The target is a DUF1579 domain-containing protein.

Target sequence: MRNKSLDLLNPYIGKWKTEGLTMLGDIITGTDTYEWVDGGFFLKHQVDLMRGDKTIRSLEITHYDDMEEVFRSQSFDNEGCISISTLKIYDDIILIFADNERFKGNFKTNTIEGTWEQFDGKNWVQWMDIKLTRIYL

Starting minibinder: MLTPDEEWDLHELVVQLRAALGARSKEAFAEAYERSEELLSRFPSAEAFFRELPEFVEFLFGLAER

A model of the two together, with the target as the first chain:
Amino acid sequence: MRNKSLDLLNPYIGKWKTEGLTMLGDIITGTDTYEWVDGGFFLKHQVDLMRGDKTIRSLEITHYDDMEEVFRSQSFDNEGCISISTLKIYDDIILIFADNERFKGNFKTNTIEGTWEQFDGKNWVQWMDIKLTRIYL
Amino acid sequence: MLTPDEEWDLHELVVQLRAALGARSKEAFAEAYERSEELLSRFPSAEAFFRELPEFVEFLFGLAER
């Protein structure tokens, strides 16, 4: 039985232009694309970004954990790394928690804006601002 | 149910406590623990707080056994 909480992911569907800036001055550009895997149980998220001169490509799959009542994601990137995170959605507020990184942002109809933080061993430090703008095709 | 701000603050605390324990730093642990007491005072009940942070409860029991 498909959990209705997955409907909270419907607004993400589509292609987004991504722009951002790191604390070191690196410019983020590219696209983020979200689509349902056939069946509607898994959200597929393709990351196609540049950070400065570095290519960032990953595939992320999100599902709903019925037991813990939270979205869970696995990401597979172009350096061979597997990352795990959780996602919580509170109306227009988005929280993503990963191992040493976390994101807080706001979802509006055509934009997602927020900040990534990194854990430096003692404190959480803001390191990247990001903005996604919907591309209508 | 926690608010987004409570989730955010609680996550920060949990990670800081885990890092302090892993590093075996009494100073870092004491700092994070003092913040946990402040955070608990902002929840409607301590029971709700502990229900959302099983790792914190497990950590506290570990300290009591030492």

All structures and binding effects described here are computed predictions, not measurements.

## Round 1: Positions 2, 7, 8 and 12

The binder's swaps are leucine 2 to phenylalanine, glutamate 7 to isoleucine, tryptophan 8 to tyrosine and glutamate 12 to arginine. Leu2, in a loop, grazes target Tyr90. On helix 1, Glu7 and Glu12 form salt bridges with target Lys88 and Arg102, respectively, while Trp8 lies against target Leu95, Phe97 and Arg102 through Lys104.

Predicted affinity falls, and the start remains the working design. No reliable pose emerges, but giving up both charge pairs is a plausible cost.

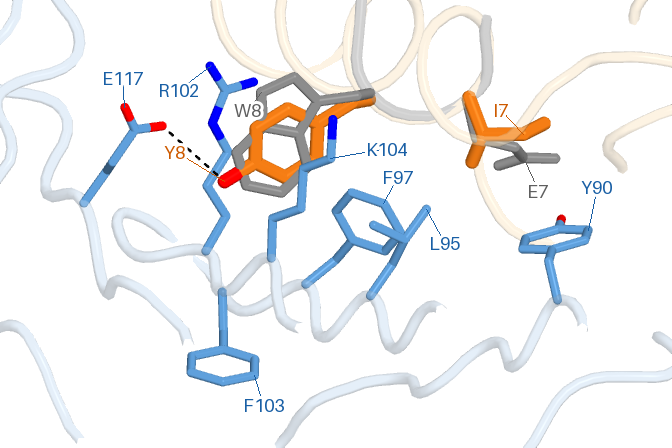
Tryptophan 8 to tyrosine and glutamate 7 to isoleucine near target Tyr90 and Phe97, with old side chains gray, new ones orange and target residues blue. The close-ups each come from a single predicted structure, whose polar contacts are dashed; a bond that most other predictions lack is treated as absent in the text.

## Round 2: Positions 11 and 12

Histidine 11 goes to methionine and glutamate 12 to leucine. His11 sits against target Phe97, Arg102 and Trp124, and Glu12 also touches Trp124.

The pair is predicted to weaken binding sharply. The binder's placement is uncertain; losing a flat ring and an acid may undermine its hold around target Arg102.

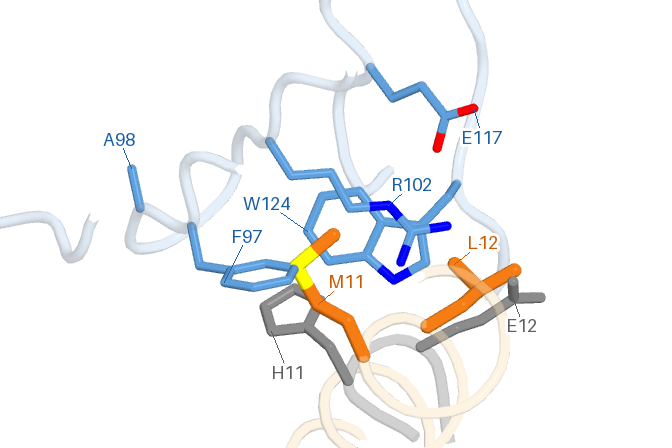
Histidine 11 to methionine and glutamate 12 to leucine, overlaid on the earlier pose near target Arg102 and Trp124.

## Round 3: Positions 7 and 12

Glutamate 7, which also hydrogen-bonds to target Tyr90, becomes aspartate, and glutamate 12, the partner of target Arg102, becomes proline.

This scores below the working design, without a dependable pose. Aspartate may fall short of its partners, and proline probably distorts the helix.

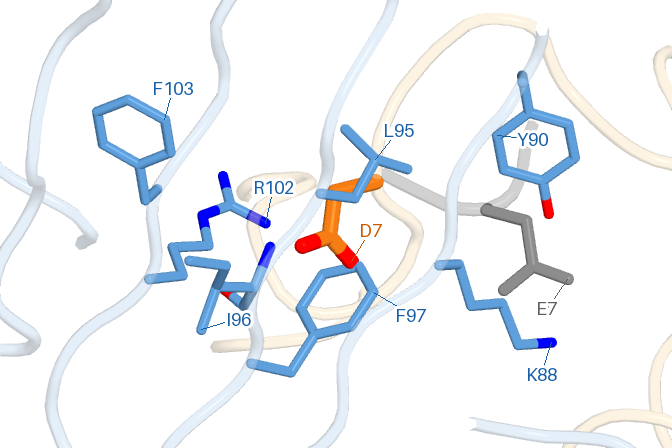
Glutamate 7 to aspartate, overlaid on the earlier pose near target Lys88 and Tyr90.

## Round 4: Positions 4 and 8

Proline 4 changes to tyrosine and tryptophan 8 to glutamine. Pro4 rests on target Tyr90 and Ile93, while Trp8 supplements its packing with a backbone hydrogen bond to target Arg102.

Predicted affinity falls steeply. The geometry is unresolved, though glutamine seems unlikely to replace the broad indole surface, and tyrosine may crowd the proline's site.

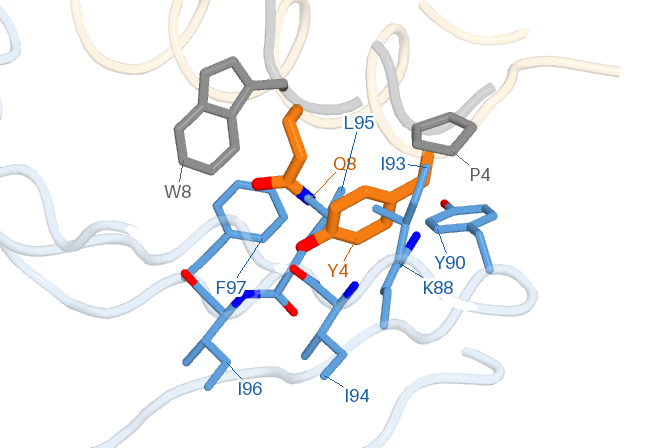
Tryptophan 8 to glutamine and proline 4 to tyrosine, overlaid on the earlier pose near target Ile93 and Leu95.

## Round 5: Positions 7, 11, 19 and 55

This round takes glutamate 7 to alanine, histidine 11 to tyrosine, alanine 19 to arginine and glutamate 55 to arginine. The first three contact target Lys88, Phe97 and Phe119, respectively; Glu55, on helix 3, has no steady partner.

The combination is predicted to be deleterious. With no trustworthy pose, the missing Glu7 carboxylate is only one suspect.

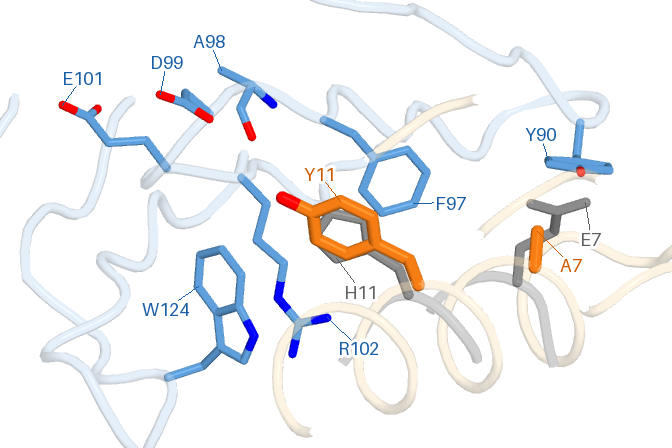
Histidine 11 to tyrosine and glutamate 7 to alanine, overlaid on the earlier pose near target Tyr90 and Phe97.

## Round 6: Positions 12 and 31

Glutamate 12, paired with target Arg102, becomes valine. Glutamate 31, on helix 2 and without a lasting target contact, becomes methionine.

Binding is predicted to weaken, and the arrangement is unclear. The likelier cause is valine, which cannot form a salt bridge and suits helices poorly.

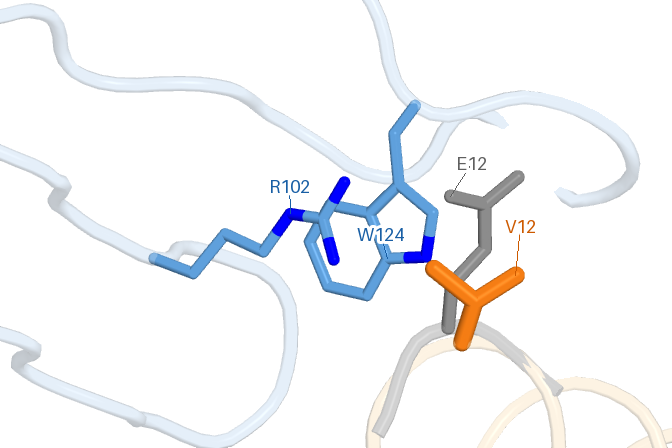
Glutamate 12 to valine beside target Arg102 and Trp124.

## Round 7: Positions 4, 7, 8 and 15

The swaps are proline 4 to threonine, glutamate 7 to glutamine, tryptophan 8 to lysine and valine 15 to isoleucine. The first three cover the target patch around Tyr90 and Leu95; Val15 meets target Phe119 and Trp124.

The variant scores below the working design and cannot be placed reliably. Lysine may be unwelcome beside the target's positive Arg102 and Lys104.

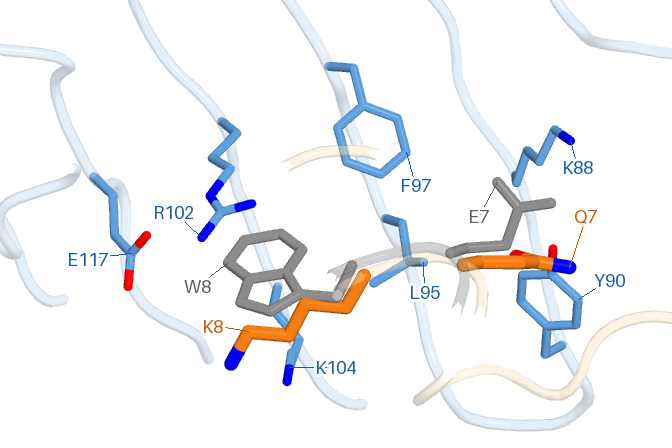
Tryptophan 8 to lysine and glutamate 7 to glutamine, overlaid on the earlier pose near target Lys88 and Lys104.

## Round 8: Positions 11 and 16

Histidine 11, against target Phe97 and Trp124, becomes glutamine. Glutamine 16, hydrogen-bonded to the backbone of target Lys122, becomes tyrosine.

These swaps are predicted to be damaging. No clear pose results, but the target's aromatic residues may prefer a ring at binder position 11.

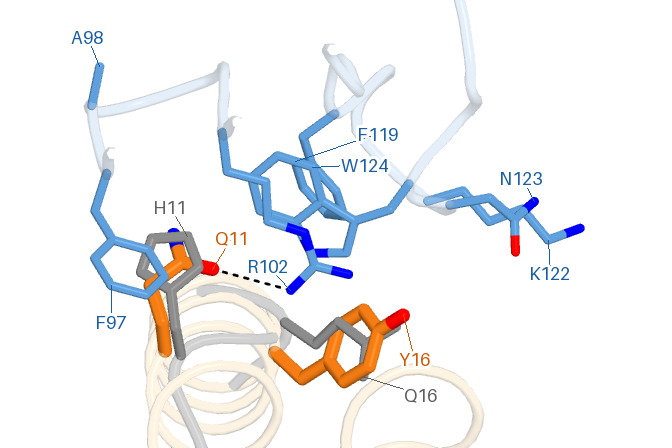
Histidine 11 to glutamine and glutamine 16 to tyrosine near target Phe97, Lys122 and Trp124.

## Round 9: Positions 2 and 12

Leucine 2, brushing target Tyr90, changes to asparagine, and glutamate 12, beside target Arg102, to leucine.

Predicted affinity falls. The new contacts are uncertain, although another loss involving Glu12 suggests that its charge matters.

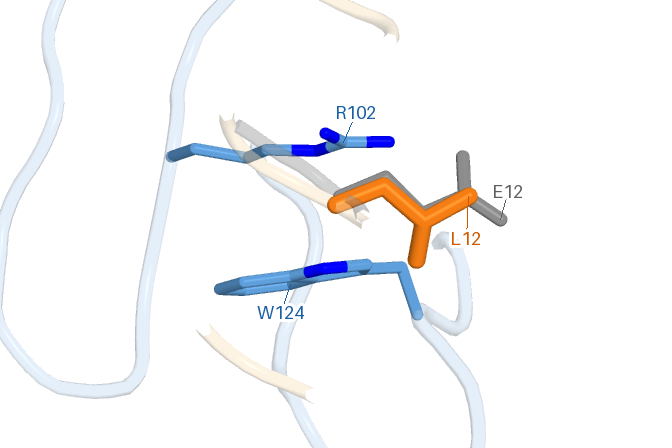
Glutamate 12 to leucine beside target Arg102 and Trp124.

## Round 10: Positions 5, 7, 12 and 15

Aspartate 5 and glutamate 7 both go to methionine, glutamate 12 to histidine and valine 15 to isoleucine. The acids pair with target Lys104, Lys88 and Arg102, respectively, and Val15 touches target Phe119.

The set is predicted to be deleterious. It yields no convincing pose, but presumably matches this basic surface less well.

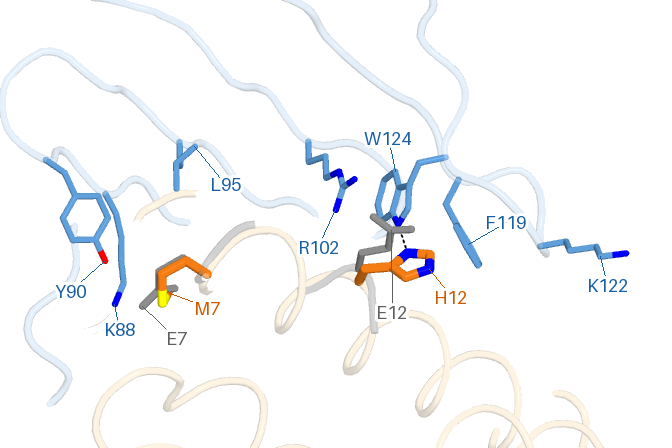
Glutamate 7 to methionine and glutamate 12 to histidine near target Lys88 and Arg102.

## Round 11: Positions 11, 16, 19 and 40

Histidine 11 becomes tyrosine, glutamine 16 glutamate, alanine 19 serine and leucine 40 lysine. The first three meet target Trp124, Lys122 and Phe119, respectively; Leu40, on helix 2, makes no consistent target contact.

This scores below the working design, still the starting sequence. Without a settled pose the cause is open, though tyrosine's hydroxyl may fit poorly.

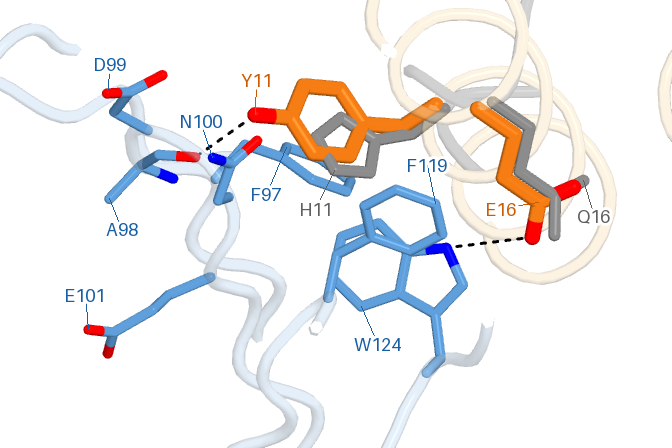
Histidine 11 to tyrosine and glutamine 16 to glutamate near target Phe97 and Phe119.

## Round 12: Positions 6 and 63

Glutamate 6 changes to leucine on helix 1, and leucine 63 to methionine on helix 3. Neither original residue steadily touches the target.

Predicted affinity rises, and both swaps enter the working design. The new side chains also lack steady partners. Elsewhere, binder Glu7 gains packing against target Leu95 and Phe97, while Ala19 leaves target Phe119. These contacts do not clearly explain the gain.

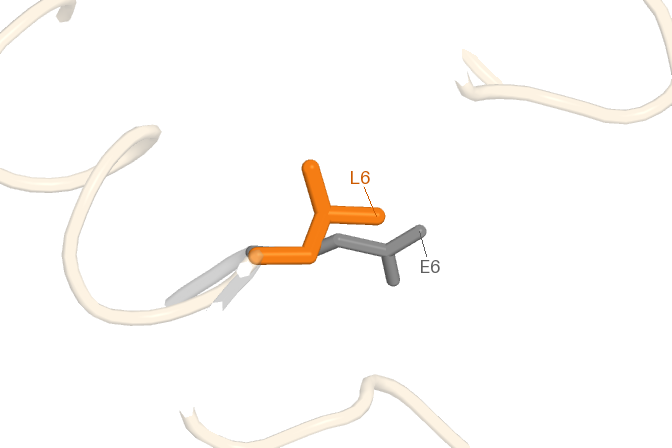
Glutamate 6 to leucine, with no target residue close enough to draw.

## Round 13: Positions 5 and 7

Aspartate 5, now only skimming target Lys104, becomes threonine. Glutamate 7, engaging target Lys88, Tyr90, Leu95 and Phe97, becomes arginine.

The pair is predicted to be severely damaging. The pose is uncertain, but reversing the charge beside target Lys88 probably turns attraction into repulsion.

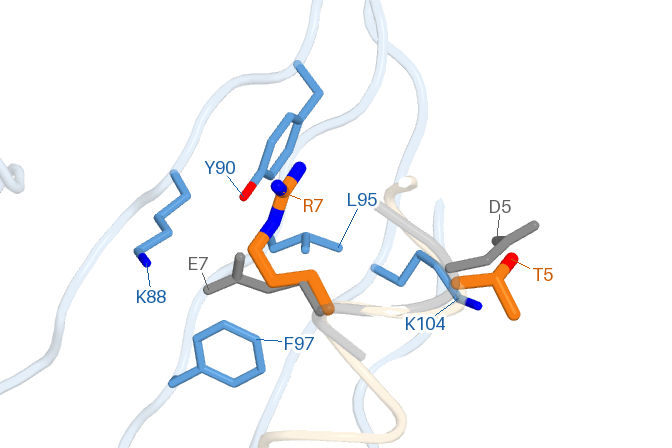
Glutamate 7 to arginine and aspartate 5 to threonine, overlaid on the earlier pose near target Lys88 and Lys104.

## Round 14: Positions 11 and 55

Histidine 11 goes to phenylalanine and glutamate 55 to lysine. His11 lies among target Phe97, Arg102 and Trp124, here hydrogen-bonding to the arginine; Glu55 has no stable target contact.

The swaps are predicted to strengthen binding, and both are kept. Phe11 retains the packing without the hydrogen bond, and Lys55 reaches the backbone of target Glu68. Binder Arg18 gains a salt bridge to target Asp99 and a hydrogen bond to Asn100, while Ala19 returns to target Phe119. A nonpolar ring may suit the aromatic site, and lysine its acidic neighbour, but their effects cannot be separated.

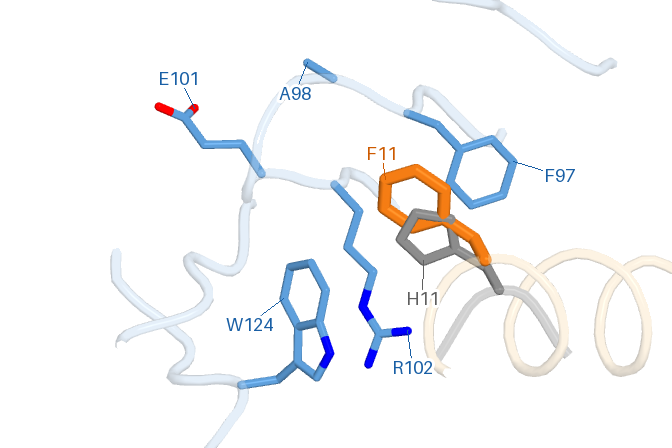
Histidine 11 to phenylalanine among target Phe97, Arg102 and Trp124.

## Round 15: Positions 55 and 60

Lysine 55, against target Glu68, becomes arginine, and leucine 60, just reaching target Ala98, becomes phenylalanine.

The variant scores far below the working design. Arg55 forms a salt bridge with target Glu68 and Phe60 meets target Phe97, but binder Phe59 loses its packing on Phe97 and Ala98. The added bulk may unseat helix 3.

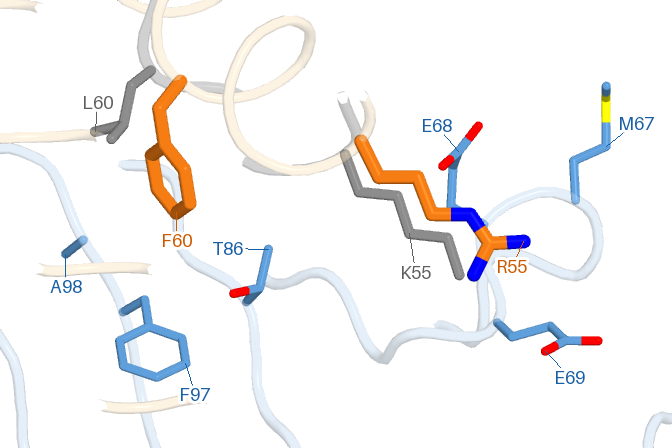
Lysine 55 to arginine and leucine 60 to phenylalanine near target Glu68 and Phe97.

## Round 16: Positions 16, 56, 59 and 62

The swaps are glutamine 16 to glutamate, phenylalanine 56 to arginine, phenylalanine 59 to glutamate and glycine 62 to glutamate. Both rings touch target Phe97, with Phe59 also covering Ile84 through Thr86 and Ala98. Gln16 and Gly62 currently lack steady partners.

Together they are predicted to be beneficial, and all are kept. Glu59 forms a salt bridge with target Arg72, Glu16 rests on target Phe119 and Glu62 grazes target Ile84. The binder's first two residues also engage target Tyr90. These gains may outweigh the lost aromatic packing and Arg56's proximity to the like-charged target Lys88, though no swap is isolated.

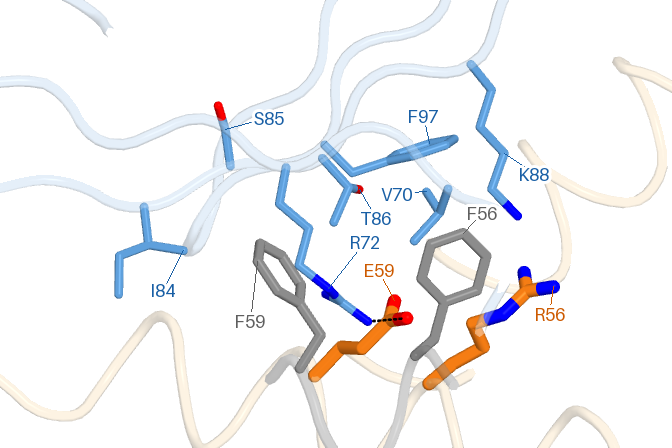
Phenylalanine 59 to glutamate and phenylalanine 56 to arginine near target Arg72 and Lys88.

## What the predictions favor

The best design combines rounds 12, 14 and 16 and scores far above the start, with a confidently modelled interface.

Final sequence: MLTPDLEWDLFELVVELRAALGARSKEAFAEAYERSEELLSRFPSAEAFFRELPKRVEELFEMAER

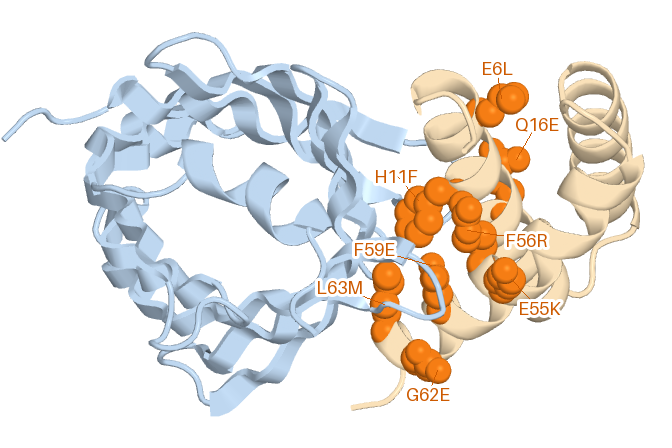
The final complex, with the target pale blue, the binder pale orange and side chains that differ from the start as orange spheres.

The predictions favor an interface carried by helix 1: glutamates at 7 and 12 for target Lys88 and Arg102, tryptophan at 8 and phenylalanine at 11 against target Phe97, and arginine at 18 for target Asp99. Compact nonpolar residues at 4, 15 and 19 complete the packing.

On helix 3, they favor lysine at 55 and glutamate at 59, opposite target Glu68 and Arg72. Flexible, nonpolar Met63 ends up covering the patch that binder Phe59 held.

The changes to avoid are removing or shortening the acid at 7, replacing Glu12 or Trp8, putting proline mid-helix, and combining Arg55 with Phe60. Because every round changes several residues, each preference remains an inference.